Design review: a nanobody against the RNase NYN domain-containing protein of Abyssibacter

The target is the RNase NYN domain-containing protein from Abyssibacter, and the chain modelled here may be only one domain of it. The binder is a nanobody of 114 residues. The structures are computed, and every effect on binding described below is a structure prediction model's judgement of the interface, not a measurement.

Target sequence: MATGPAPVLLVDALNVAYWCGAPPTLRLPLGLAIGLLGQGSCVGLIFDASAGYQLPASEHTVFTQLLQSPTLALQVPSGHSADRELLTQAKAMKAAVISRDRFRQHRRKFRSIVGSPTRSLSGGVMGDQIHVPQLGLSCPLPADIEQAWAAWRALGAKLEQQGALDSRGADPA

Starting design: QVQLVESGGGLVQAGGSLRLSCAASGSTFGRYNMGWYRQAPGKQRELVAAIYFINLTEYADSVKGRFTLSRDNAKNTVYLQMNSLKPEDTAVYYCNVESDEDYWGQGTQVTVSS

Modelled complex:
Amino acid sequence: MATGPAPVLLVDALNVAYWCGAPPTLRLPLGLAIGLLGQGSCVGLIFDASAGYQLPASEHTVFTQLLQSPTLALQVPSGHSADRELLTQAKAMKAAVISRDRFRQHRRKFRSIVGSPTRSLSGGVMGDQIHVPQLGLSCPLPADIEQAWAAWRALGAKLEQQGALDSRGADPA
Amino acid sequence: QVQLVESGGGLVQAGGSLRLSCAASGSTFGRYNMGWYRQAPGKQRELVAAIYFINLTEYADSVKGRFTLSRDNAKNTVYLQMNSLKPEDTAVYYCNVESDEDYWGQGTQVTVSS
């Protein structure tokens, strides 16, 4: 019986965006986030400073809108390491990370995460499904960025409403 | 560069309430972890409450059910509502913004008399 708190997952978003090769697509980290939220996880996306340059032009409006939402997504400033931010946040939140990067250069500082089969997770795409085997996750890769954005906004709005209610109206006692 | 301005501390009777505020400037406030730590004389600084850039809050066990952390992104401000205060809550309370660099406020004294 699972009685612990909901899992917290942090996504190496540009890395995941490349899971189908170049060019990268925002559909991947959004689709993955939708799937993780559907499993009841808390989810955060962390983007490299360069993500705006690397994503297809057709996705730039959605990317800008995603970053204007103050929850679920963070882009590191230019000159800052997305890997270091991801691992720093994961340590702070006791979260697992999802990436194909093994983070070997960060092994000493982040020993509880790097190389851990429960905290350093990987996955890929098979057909039209995103997989993270260590989580038993298989979820659809959205067919286009508009579908991905609409689904993410709906879940994001629900999460914002829950956060606001938890912060203002709920007494956790 | 982030600057933090704390307010709302003071002296209160046991069982009373206080609301701490921490206003951040010079950053995209809602994209960072924010929280409150406290340090009583002769003790180590301890986490009181944190709100992460995702919709996740964490509370020290000693304050669960009595303290509520909230964030107003439009004002770049985090609030700690402290209810049912006890003398053991007496401490200097520090606002913190955590990213790959930590930022700290100067601290605000909370004193709970019995």

The starting design sits on a greasy strand surface of the target and the helix beside it. At the centre is binder F53 in CDR2, packed among target L10, G44, I46, L72, A73, L74, Q89 and M93. Its neighbour I54 touches M93, and Y52 packs on A92 and M93 while its side chain hydrogen-bonds to the backbone of A92. In CDR1, R31 packs on L67 and L74 and bonds to the backbone of L67, and N33 bonds to Q89. Framework N73 rests on P70. In CDR3, D100 bonds through its own backbone to target E85, although the two acidic side chains lie close together, which is a possible weak point. The starting design is the first working design, and each variant below is compared with the working design of its moment.

Quick pass on R31N + Y52F: this seems to hurt binding, by prediction. Binder R31 had held the backbone of target L67 and packed on L67 and L74; N31 only grazes S69, P70 and L74. F52 still packs on A92 and M93 but has no hydroxyl to bond with the A92 backbone. The whole pose also shifts, so the two losses can't be separated. The working design stays as it was.

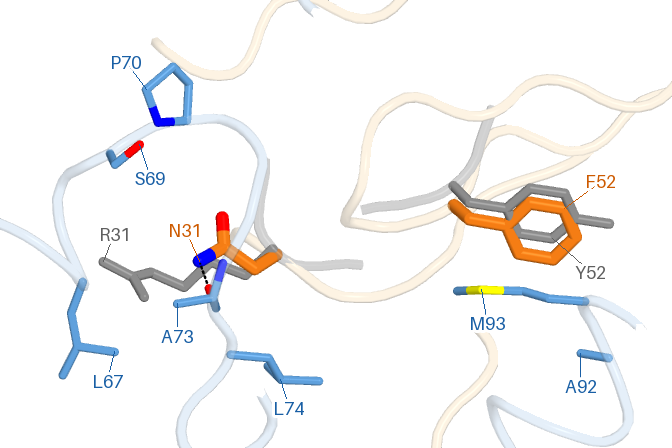
R31N + Y52F, with the old side chains in gray, the new ones in orange and target residues including L67, L74, A92 and M93 in blue. Each close-up shows one of several predicted models, with close polar atoms joined by dashes; the text goes by what most predictions agree on, which may be fewer bonds.

Predicted binding to the target under N33Y + F53Q is badly impaired. The model finds no placement it trusts for either new side chain, so there are no new contacts to read. What is given up is clear enough: the N33 bond to target Q89 and the broad packing of F53. A likely factor is that glutamine is too polar for the greasy surface under position 53, but the pair was tried only together. Neither substitution is kept.

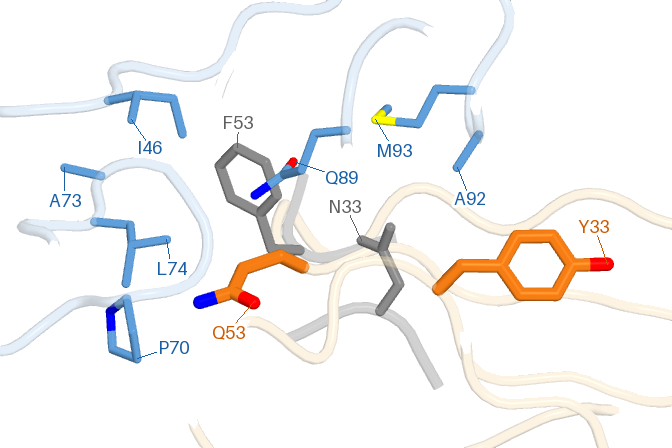
N33Y + F53Q, near target residues I46, L74, Q89 and M93.

With R31K + N33T, the binder likely ranks above the working design, and both substitutions are carried forward. K31 reaches the backbone of target L67, S69 and A73 and packs on P70, where R31 had bonded only to L67. T33 keeps the bond to Q89 with a smaller side chain. Nearby, binder N55 now packs on T71, L56 on C42, and the backbone of E98 bonds to Q89. The wider set of polar contacts probably helps, though the pair doesn't show which change matters more.

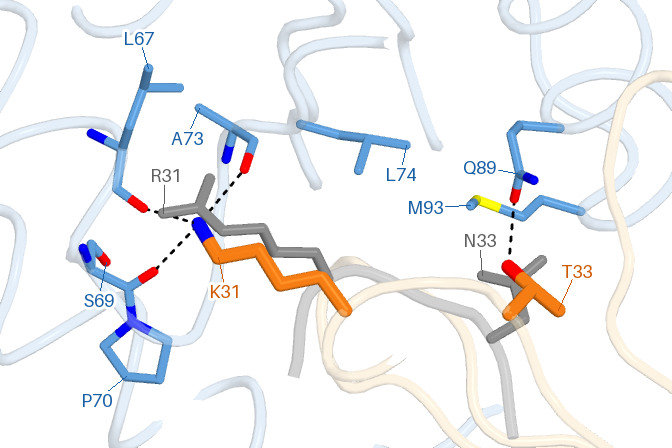
R31K + N33T, near target residues L67, S69, P70, A73 and Q89.

Grafting F53W onto the working design loosens its predicted grip on the target. W53 still packs on G44, I46, A73, L74 and M93, but the contacts F53 made with L10 and Q89 are gone. Elsewhere, binder Y32 leaves L74 and L56 leaves C42. Tryptophan is just as aromatic but bulkier, and the likeliest reading is that it fits this spot less well. F53 stays.

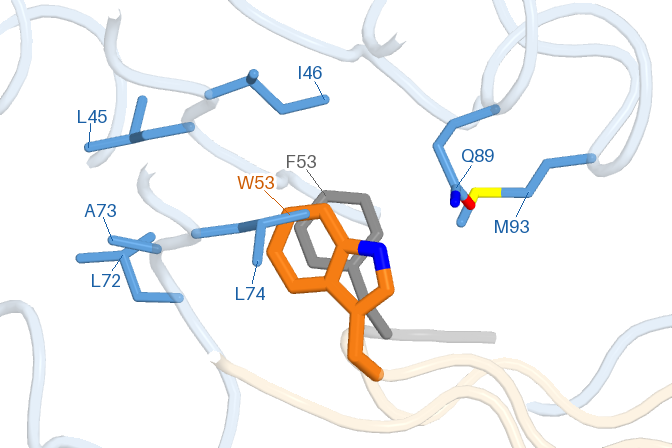
F53W, near target residues I46, L74, Q89 and M93.

E101R on the target: a probable wash, as modelled. Binder E101 has no steady contact in the working design, whereas R101 bonds to the backbone of target G79 and packs on H80. These new contacts bring no predicted gain, and nothing in the model explains why. The substitution isn't carried forward, so E101 remains.

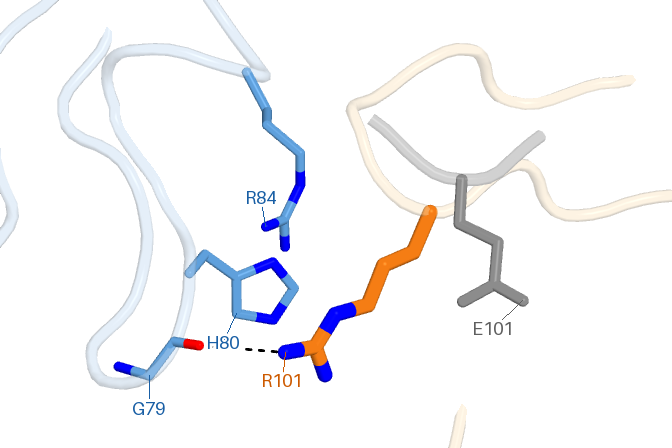
E101R, near target residues G79, H80 and R84.

In our computational screen, E58D was predicted to strengthen binding, and it joins the working design. The acid is kept but shortened, and it changes partner: E58 had a salt bridge with target K94, while D58 forms one with R168 and packs on it. Binder L56 moves from C42 onto R168 as well. The charge match exists in both versions, so the gain probably comes from where the shorter side chain places it.

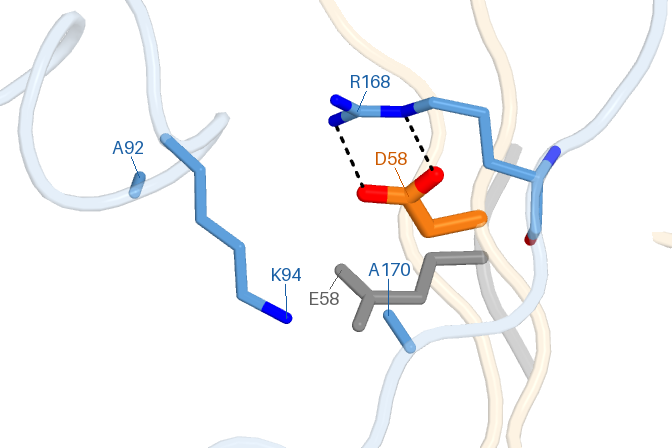
E58D, near target residues K94 and R168.

Quick pass on N55L + S99H: this seems to hurt binding a great deal, by prediction. L55 keeps its touch on target T71 but trades L165 for L159 and E160. S99 had bonded to E85, and H99 merely brushes E85 and T88. Losing that polar contact may contribute, but the two substitutions came together and neither can be blamed alone. Both are dropped.

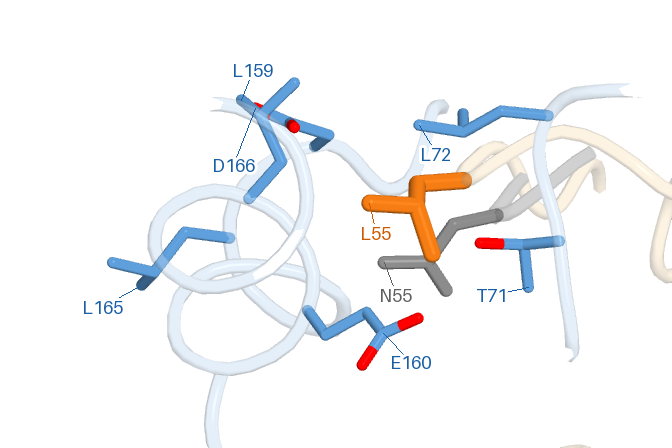
N55L, near target residues T71, L159, E160 and L165.

Predicted binding to the target under K31R + T57Y is impaired. R31 keeps its bonds to the backbone of L67 and S69 but exchanges A73 for Q68. Binder T57 had paired backbone to backbone with target R168; Y57 only skims the stretch from S167 to P172. D58 also loses its salt bridge with R168. The bulk of tyrosine may disturb that edge, though the arginine could share the blame. K31 and T57 stay.

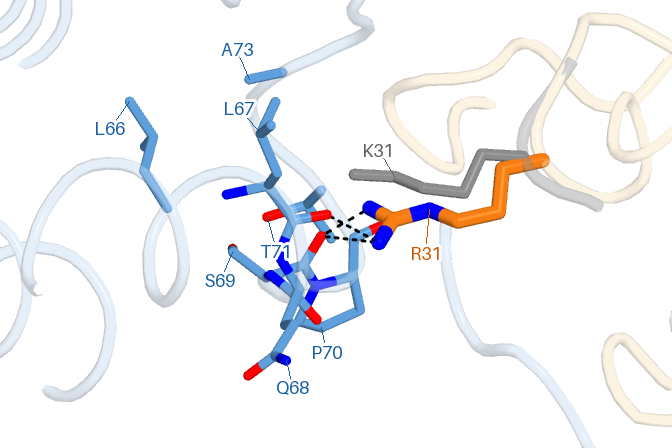
K31R, near target residues L67, Q68, S69 and A73.

With D58N + Y59G, the binder likely ranks far below the working design. N58 has no steady contact, so the salt bridge to target R168 disappears. G59 has none either, where Y59 had packed on S167 and paired through its backbone with R168 and A170. Asparagine carries no charge to offer an arginine, and glycine has no side chain to pack, so either change could plausibly do harm. The working design is unchanged.

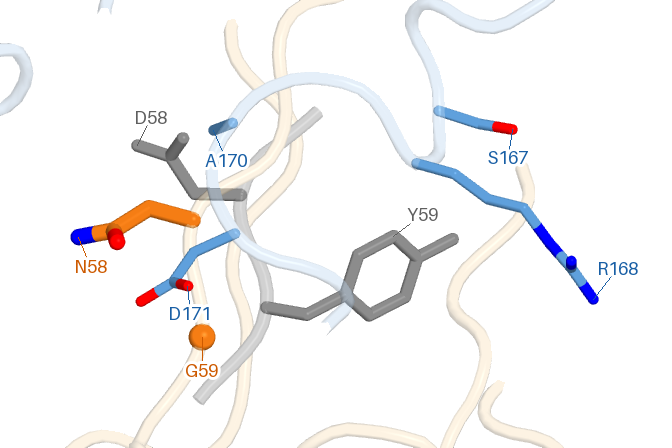
D58N + Y59G, near target residues S167, R168 and A170.

Grafting F53Y + N55S onto the working design greatly loosens its predicted grip on the target. Y53 keeps all the packing of F53 and adds a bond to the backbone of target L45, so the local picture looks good. The losses are elsewhere: S55 just grazes P70 and T71, where N55 had packed on T71 and L165, and D58 lets go of R168. The missing salt bridge is a reasonable suspect, but the pair doesn't reveal which change disturbs it. Neither is adopted.

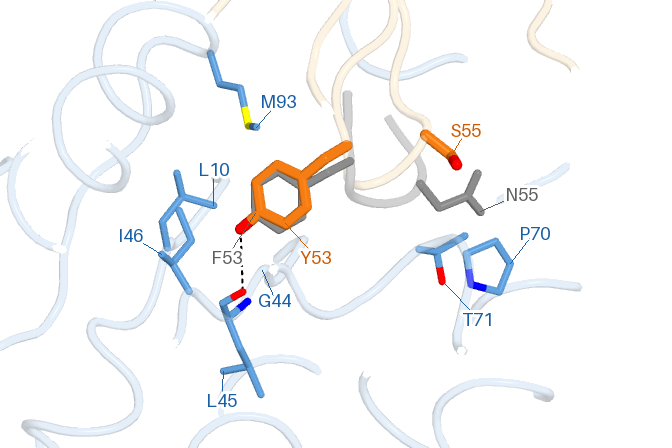
F53Y + N55S, near target residues L45, I46, P70 and T71.

F53W on the target, now tested with D58 in place: a probable impairment in the model. W53 gains L45 and L72 but gives up Q89 and M93, and binder E98 no longer packs on T88. The details differ from the earlier tryptophan variant, yet the explanation that fits both is the same: the larger ring system probably sits less comfortably than phenylalanine. F53 is retained.

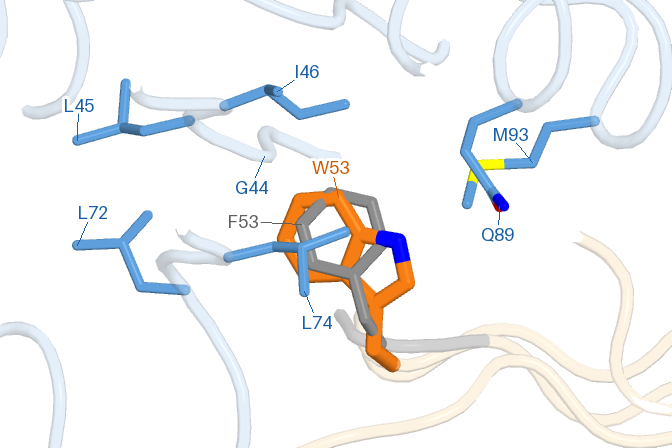
F53W in the D58 background, near target residues L45, L72, Q89 and M93.

In our computational screen, E98I was predicted to strengthen binding, and I98 enters the working design. The backbone bond from position 98 to target Q89 is kept. The side chain, however, loses its packing on T88 and A92, so the listed contacts don't explain the gain. Isoleucine removes a negative charge from this part of CDR3, but whether that is the cause remains open.

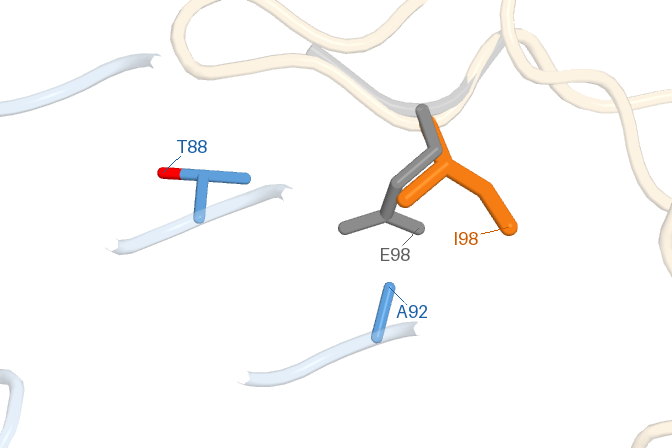
E98I, near target residues T88 and A92.

Quick pass on F53W + N55G: this seems to hurt binding, by prediction. W53 now bonds to target Q89 and touches L72, but loses L10 and M93. G55 has no side chain to pack on T71 and only brushes it, along with G163 and A164. Binder Y59 also comes away from G169. Tryptophan's bulk remains a likely contributor, with the glycine's share unknown. Both original residues stay.

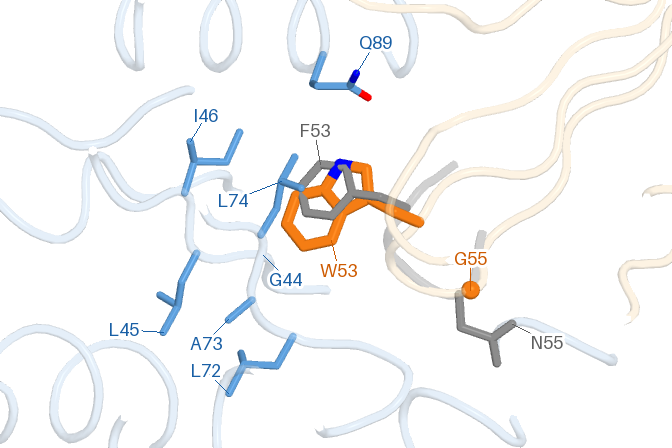
F53W + N55G, near target residues L45, L72, L74 and Q89.

Predicted binding to the target under I54Y is severely impaired. Taken alone, Y54 looks busy: it packs on C42, V43, T71 and L159 and bonds to the backbone of V43. But it gives up M93, and its neighbours suffer, with F53 losing I46 and Q89 and N55 losing T71. The larger side chain probably gains its own contacts at the expense of the residues beside it. I54 stays.

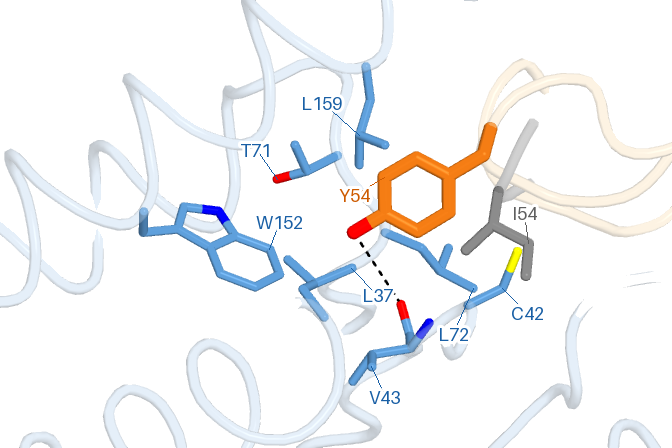
I54Y, with the old binder laid onto the new pose, near target residues C42, V43, T71 and L159.

With Y52P + L56Y, the binder likely ranks far below the working design. P52 still touches target M93 but loses A92, both the packing and the bond to its backbone. Y56 keeps V8 and lets go of S167 and R168. The backbone pairing of T57 with R168 also breaks. Proline can't replace tyrosine's hydroxyl, a probable part of the cost, though the share due to L56Y is unresolved. Neither is carried forward.

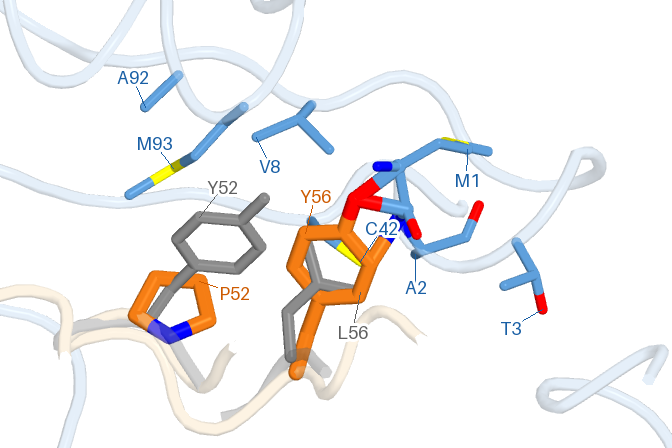
Y52P + L56Y, near target residues V8, C42, A92 and M93.

Grafting I54F onto the working design greatly loosens its predicted grip on the target. F54 packs on V8, L10, G44, T71 and M93, more residues than I54 touched, but V43 is lost. F53 again leaves Q89, Y59 leaves G169, and D100 drops its salt bridge with K109. As with tyrosine, the likely problem is an aromatic ring too large for this position. I54 remains.

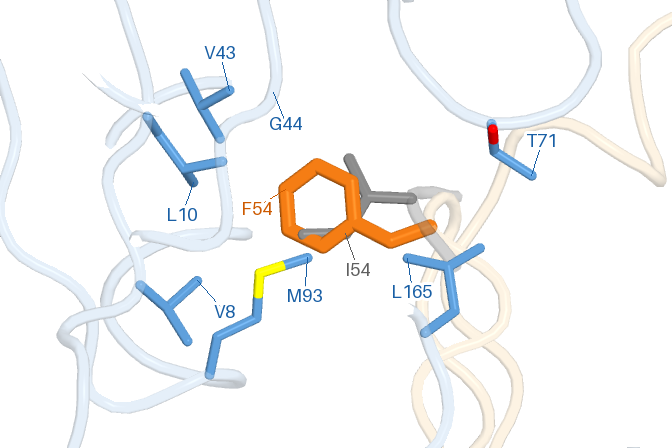
I54F, near target residues V8, L10, V43 and M93.

F53I + D100R on the target: a probable impairment, and a large one in the model. Neither new side chain is placed with any confidence. By this stage binder D100 forms salt bridges with target R84 and K109, so an arginine there would set positive charge against positive charge. Isoleucine also lacks the aromatic ring of F53. Either could matter, and the pair can't say how much. Both are rejected.

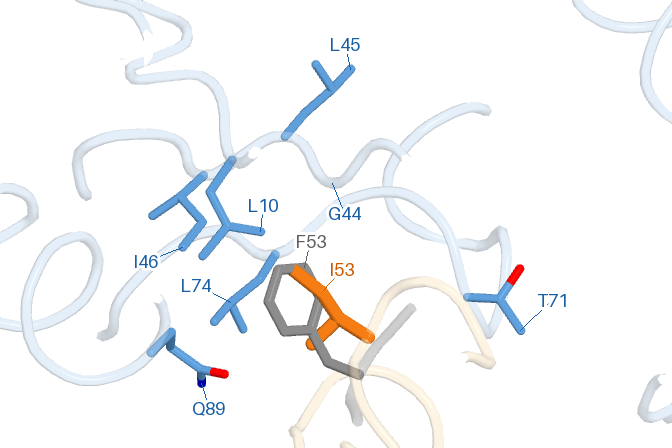
F53I, near target residues L10, I46, L74 and Q89.

In our computational screen, T33Q was predicted to weaken binding. T33 bonds to target Q89; Q33 only grazes Q89 and A92. F53 also loses Q89, L56 loses R168, and T57 loses its backbone pairing with R168. Glutamine is polar too, so its greater length is the likelier difficulty. T33 stays.

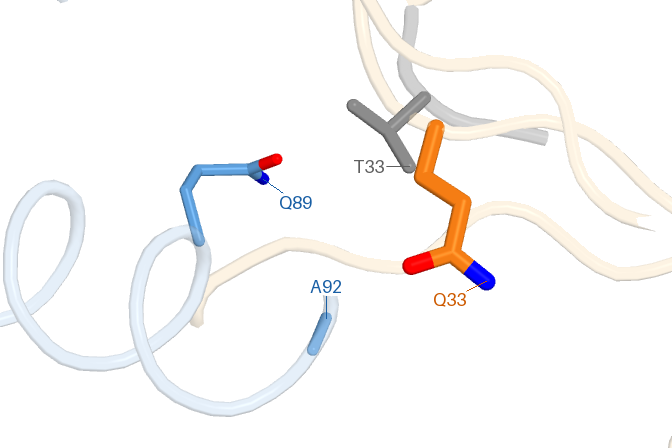
T33Q, near target residues Q89 and A92.

The working design that stands at the end is the overall best. It carries R31K, N33T, E58D and E98I, and is predicted to bind far better than the starting design, with an interface modelled confidently.

Final design: QVQLVESGGGLVQAGGSLRLSCAASGSTFGKYTMGWYRQAPGKQRELVAAIYFINLTDYADSVKGRFTLSRDNAKNTVYLQMNSLKPEDTAVYYCNVISDEDYWGQGTQVTVSS

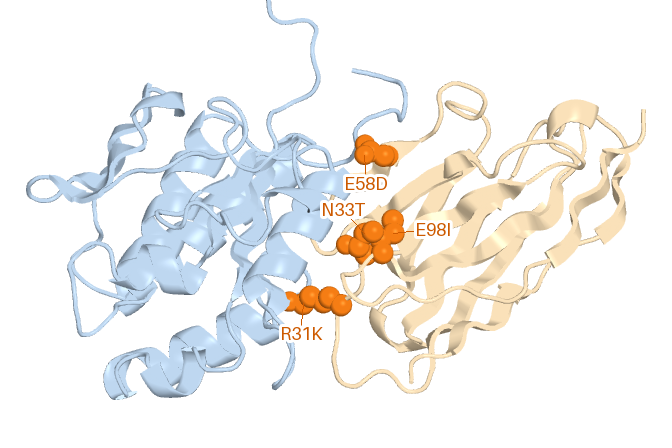
The whole final complex, with the target in pale blue, the binder in pale orange and the side chains that differ from the start as orange spheres.

What this target wants, as far as the predictions go, is a greasy centre with polar and charged contacts around it. Position 53 is the anchor, and phenylalanine is favored: tryptophan ranks lower even when tried alone, while glutamine, tyrosine and isoleucine fell only in company with other changes. Position 54 favors isoleucine, and both larger aromatics, each tested alone, cost a great deal.

Around that centre, position 33 favors a short polar residue that reaches target Q89; threonine serves, and glutamine alone does worse. Lysine at 31 suits the backbone of L67, S69 and A73, though it was never tested by itself. Tyrosine at 52 is worth keeping for its bond to A92, with the same caution.

At the edge, a short acid at 58 is favored for pairing with target R168, and the backbone pairing of T57 and the packing of Y59 look worth protecting. In CDR3, isoleucine at 98 is favored for reasons the contacts don't show, an acid at 100 suits R84 and K109, and S99 is best left to bond with E85. Position 101 seems tolerant.

The predictions advise against bulk at 54, polar replacements at 53 and positive charge facing R84 and K109. They also warn against judging a substitution by its own new contacts, since several variants gained some locally while their neighbours lost hold.